User: The target is a bacterial peptide-methionine (R)-S-oxide reductase: MNKLTEQEAYVILQKGTEPPFSGEYDQHFEEGVYVCRQCENPLFTSEAKFKSGCGWPSFDDCILDGVRESLDNDGRRIEITCARCGGHLGHVFRGEGFTQKDTRHCVNSLSIRFKKSDAKSL
The starting design is a 73-residue minibinder: SIKRKALNLLIKILNDPEEFRRNDKFVDEHYSVQKELFKKDPKLQIIFVEIPEQNGVKEGFKIFASVLKKLLN

Structure prediction before any mutation:
């Protein structure tokens, strides 16, 4: 378990949302893997990252068994969390039609960390 | 105005989301304009955050565009 800054804890532990268009990974498109910032569990590959225009990192697929889905406290949205440590990642949306997978994991940059190089290994 | 620019870009995205996704110049312009908009009017950033998370991107952009139209009138 990595030590979290106050801003990271607000997002990961308290389920806050980082400001749009300002995150470290909003316009980041390099080959590699995005891991949980708290526990380093592999979550998303760079190949799944796409440009949605919403102001947060967007992924149309996740690494197998990497994330869990649960109904958000608002009763409408689907929260995504790290399957290993339970840290808040954001929400997943379906039916938007941005890619053929028709799925958008909308993820806070503060919830993830990029690991450059081999997208399949960490 | 920056609000007018932001509104026009949102309309373009809603009309052709696949062109937006594939066009790096379009994506860069959208990001630049949104960053400037929120710098000049931080209350709009709060509104934007609440709308997309509650409604998904397409409906959220329609709602935010309505907010901008109202402020420009």
Where do they meet?

Advisor: Mostly on target loops. Binder helices cover the target's P20, F21, C54, W56 and F98, with charged target residues such as K51 and R77 alongside. All structures here are computed, so every effect on binding is a prediction rather than a measurement.

User: Which binds more tightly, the V49->G variant or the start?

Advisor: The variant is predicted to, and becomes the working design. V49 in helix 4 rests against target P20 and W56, which glycine only grazes. Binder K35 and Q45 gain hydrogen bonds to target Q27 and the P20 backbone, respectively, so removing bulk may let the helices settle better.

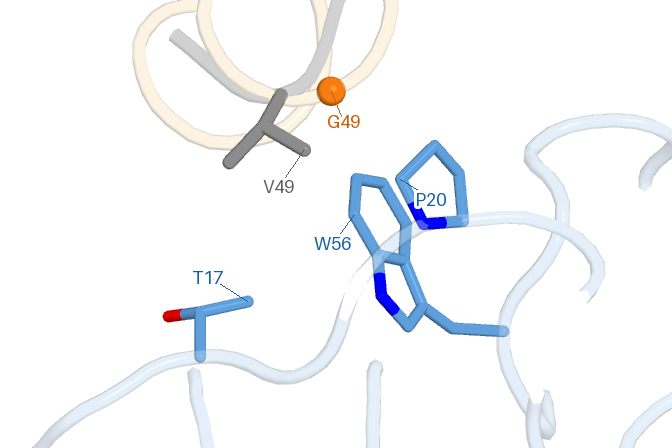
V49->G near target T17, P20 and W56, with the old side chain gray, the new orange and target residues blue. Only one of the repeated predictions is pictured each time, with dashes for its possible hydrogen bonds; the text follows the consensus of the predictions, so the two can differ.

User: What would you expect from Q34->I?

Advisor: Expect much weaker binding. Q34 in helix 3 lies against target F21. The variant cannot be placed reliably on the target, so its contacts offer no explanation. Q34 stays.

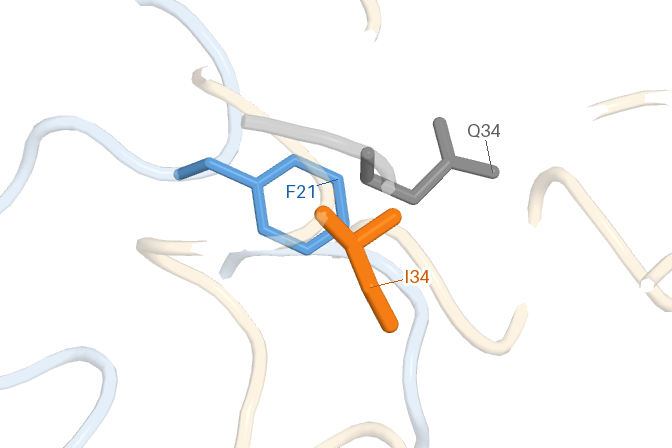
Q34->I near target F21, with the variant laid onto the earlier design's pose.

User: Suppose V27->L were present. Would the binder be poorer?

Advisor: Yes, it is predicted to be. Both side chains reach target K51 from helix 3, but binder P17, F20 and R21 lose contacts with target F98, S52 and T99. The longer leucine may displace helix 2.

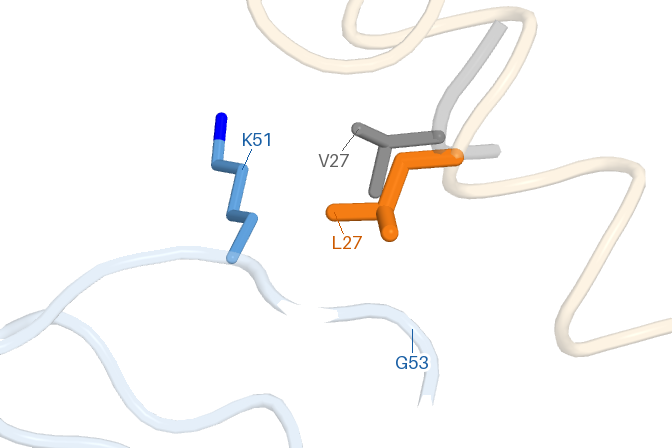
V27->L beside target K51 and G53.

User: Does P17->V leave affinity intact?

Advisor: No, predicted affinity drops. Either residue touches target F98 from helix 2, but binder F20 leaves target S52, and binder K58 loses a hydrogen bond to the target's G95 backbone. Proline's rigidity may help position the helix.

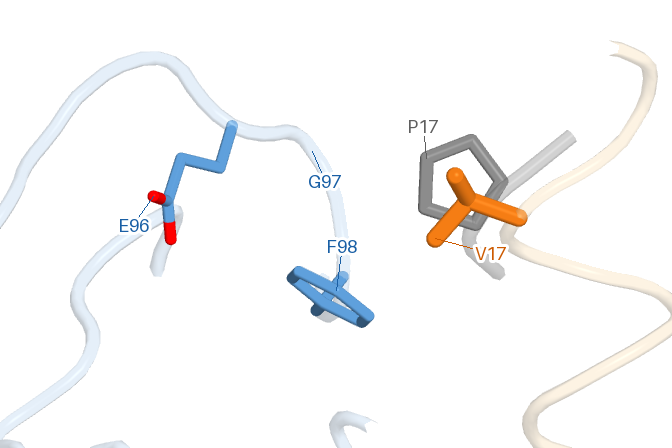
P17->V beside target E96, G97 and F98.

User: What's the verdict on Y31->N?

Advisor: Neutral, with modelled binding about unchanged. Y31 in helix 3 spans target F21, D26, Q27 and G53, while asparagine keeps only Q27. The ring seems dispensable, perhaps because binder K35 moves onto target F21.

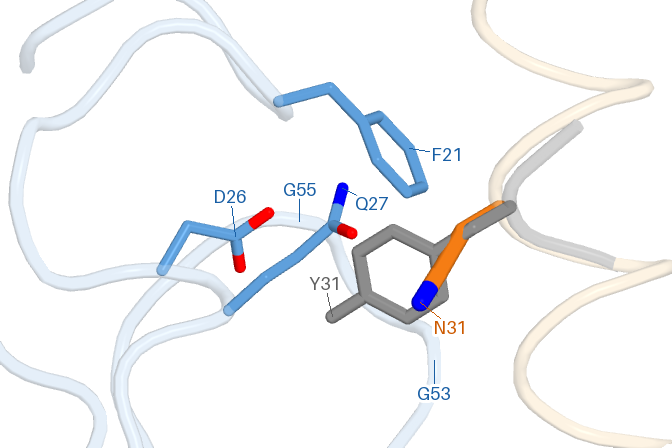
Y31->N among target F21, D26, Q27, G53 and G55.

User: Could K35->T boost binding?

Advisor: No, predicted binding stays level. K35 in helix 3 hydrogen-bonds to target Q27, whereas threonine makes no lasting contact. That bond probably adds little, as is common where water competes. The working design still carries only V49->G.

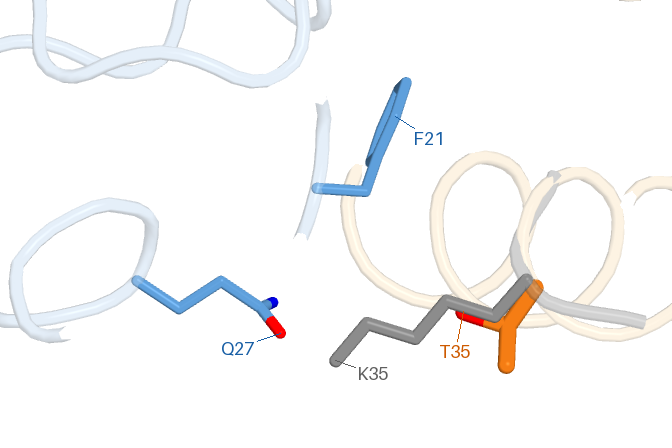
K35->T near target F21 and Q27.

User: Compare a variant carrying Y31->T and G56->S with the working design. Which binds more tightly?

Advisor: The variant, by prediction, and both mutations carry forward. T31 keeps target F21 and Q27 but gives up D26 and G53. Loop residue 56 only skims target F93, E96 and R104, before and after. The binder shifts: its D28 forms a salt bridge with target K51 and its R21 bonds to the target's E96 backbone, while its P17 and F20 lose contacts. Neither mutation can be credited alone.

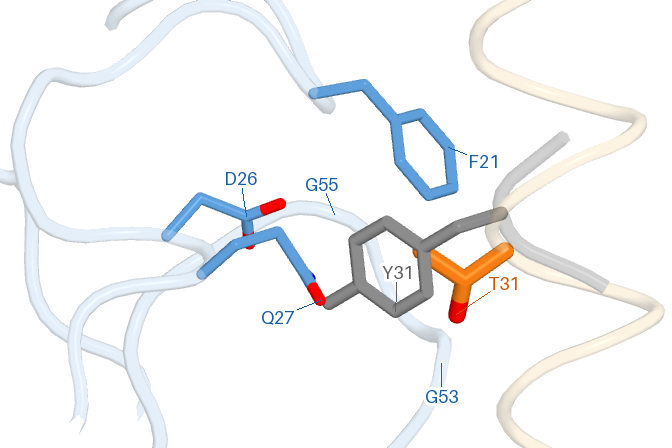
Y31->T among target F21, D26, Q27, G53 and G55.

User: What should I expect if K58->F is applied?

Advisor: Expect much stronger binding. K58 in helix 5 has no stable partner in this pose, whereas phenylalanine settles against target F98. Pairing the rings plausibly buries nonpolar surface. Binder E53 also trades a salt bridge with target R76 for one with R104. F58 joins the working design.

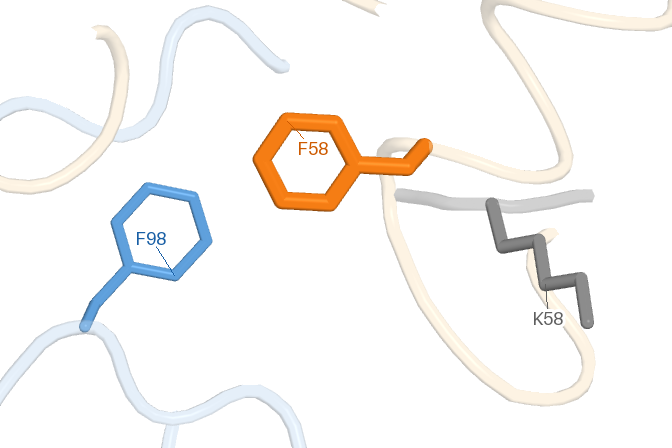
K58->F beside target F98.

User: Would F61->N make this a poorer binder?

Advisor: Yes, far poorer in the prediction. F61 in helix 5 covers target G53, while asparagine holds no contact. The pose moves, and binder Q45 loses its hydrogen bond to the target's P20 backbone. A small polar group may disrupt nonpolar packing here.

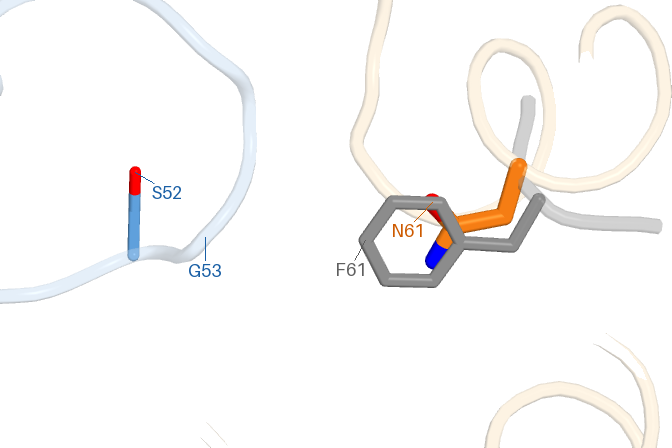
F61->N near target S52 and G53.

User: Is affinity unchanged by P52->M?

Advisor: No, computed affinity increases, so M52 is kept. Proline in helix 4 has no persistent target contact, but methionine reaches target C54 and W56, a nonpolar patch that should suit its flexible chain. Binder E53 and Q54 gain backbone hydrogen bonds to target R77 and R76, though E53 lets go of target F93 and R104.

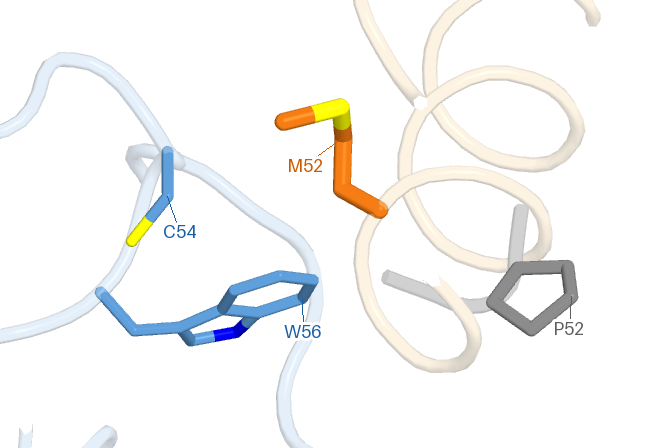
P52->M near target C54 and W56, with the old binder laid onto the new pose.

User: How does F38->Y fare?

Advisor: It is predicted to be neutral, so F38 stays. Both rings lean on target F21 from helix 3, and the hydroxyl apparently adds nothing.

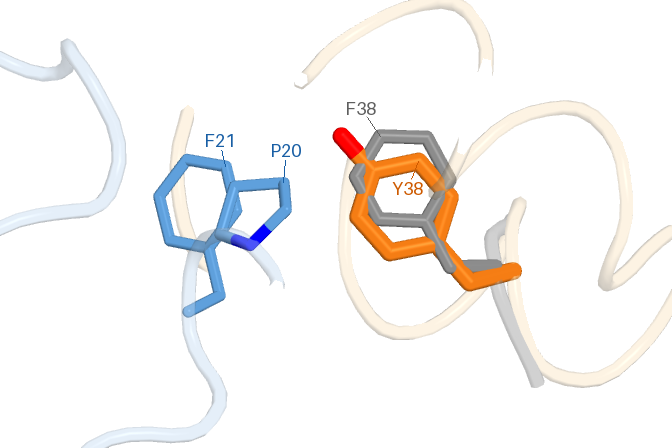
F38->Y beside target P20 and F21.

User: Could F61->L strengthen binding?

Advisor: No, modelled binding holds about level, and F61 remains. Leucine loses the contact with target G53, as asparagine does, yet is tolerated. This suggests that nonpolar character matters more than that contact, perhaps for the binder's own packing.

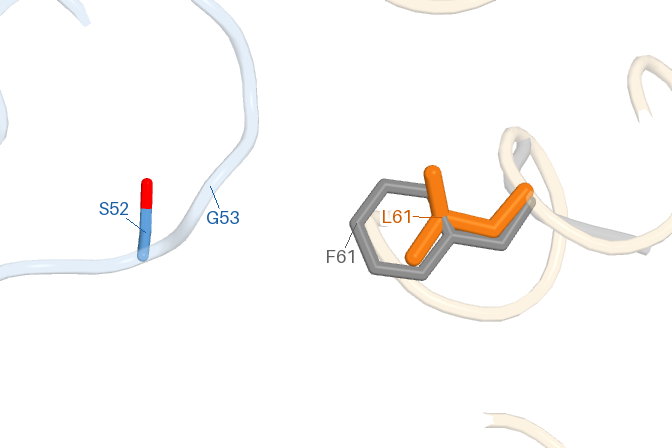
F61->L near target S52 and G53.

User: Which binds more tightly, the D24->Y variant or the working design?

Advisor: Neither; the predictions look equivalent. D24 in helix 3 touches target K51. Tyrosine keeps that contact, adds target F50 and hydrogen-bonds to the K51 backbone. The contacts do not explain why this brings no gain.

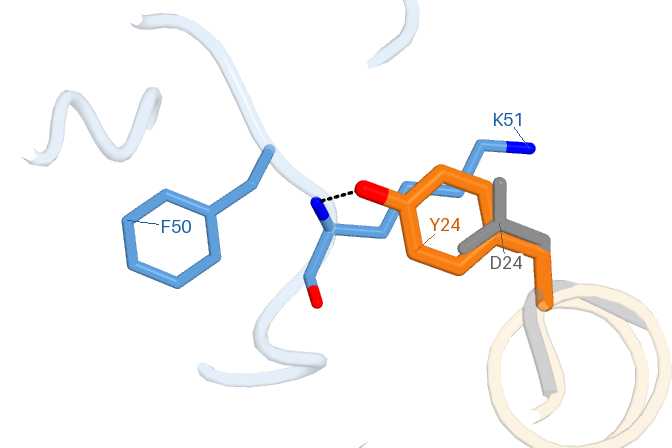
D24->Y beside target F50 and K51.

User: And what would you expect from D24->A?

Advisor: Expect roughly unchanged binding. Alanine scarcely reaches target K51, while binder F20 picks up target F98. With large and small replacements tolerated, position 24 seems to contribute little. D24 stays.

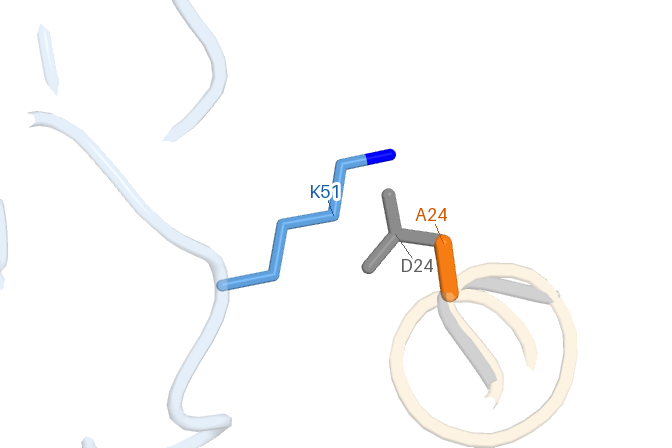
D24->A beside target K51.

User: Suppose V57->N were present. Would binding suffer?

Advisor: Yes, it is predicted to weaken. V57 in helix 5 sits against target F98 and R104, and its backbone bonds to target E96. Asparagine retains E96 and F98 but loses R104, instead touching target C54 and bonding to the S52 backbone. That bond may not repay the cost of burying an amide.

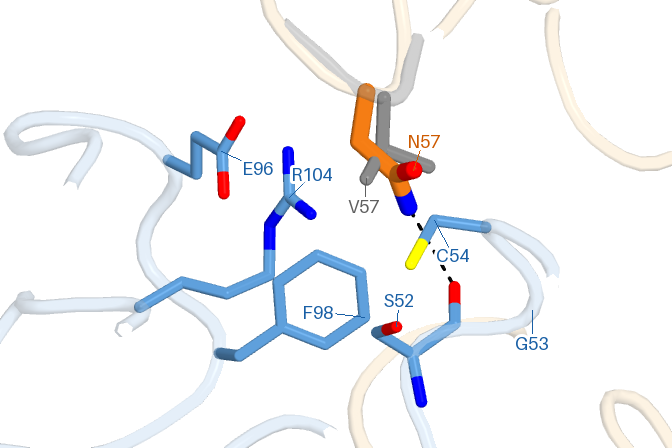
V57->N among target S52, G53, C54, E96, F98 and R104.

User: Does M52->L leave affinity intact?

Advisor: Yes, predicted affinity is about the same, and M52 stays. Leucine covers the same target C54 and W56, suggesting that nonpolar bulk matters more than sulfur.

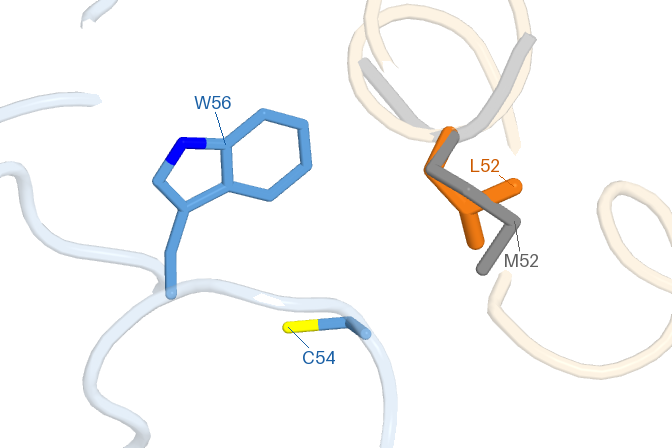
M52->L beside target C54 and W56.

User: Which design ranks best overall?

Advisor: The one carrying Y31->T, V49->G, P52->M, G56->S and K58->F, predicted to bind far better than the start: SIKRKALNLLIKILNDPEEFRRNDKFVDEHTSVQKELFKKDPKLQIIFGEIMEQNSVFEGFKIFASVLKKLLN

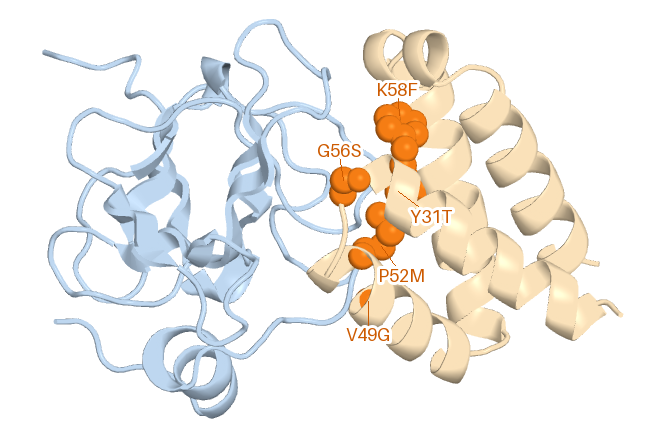
The final complex, with the target pale blue, the binder pale orange and side chains that differ from the start as orange spheres.

User: What does this target want from a binder?

Advisor: The predictions favor nonpolar side chains on its nonpolar patches: binder F58 and V57 against target F98, and methionine or leucine at 52 against target C54 and W56. Binder Q34, F38 and F48 surround target F21, position 49 does better as glycine than valine, and 61 accepts phenylalanine or leucine. T31 and S56 are favored as a pair. Polar links complete the interface, joining binder D28, E53 and Q54 to target K51, R77 and R76.

The predictions argue against isoleucine at binder position 34 and asparagine at 61 most strongly, and also against asparagine at 57, leucine at 27 and valine at 17. Positions 24 and 35 tolerate the replacements tried, and extra contacts alone need not improve predicted binding.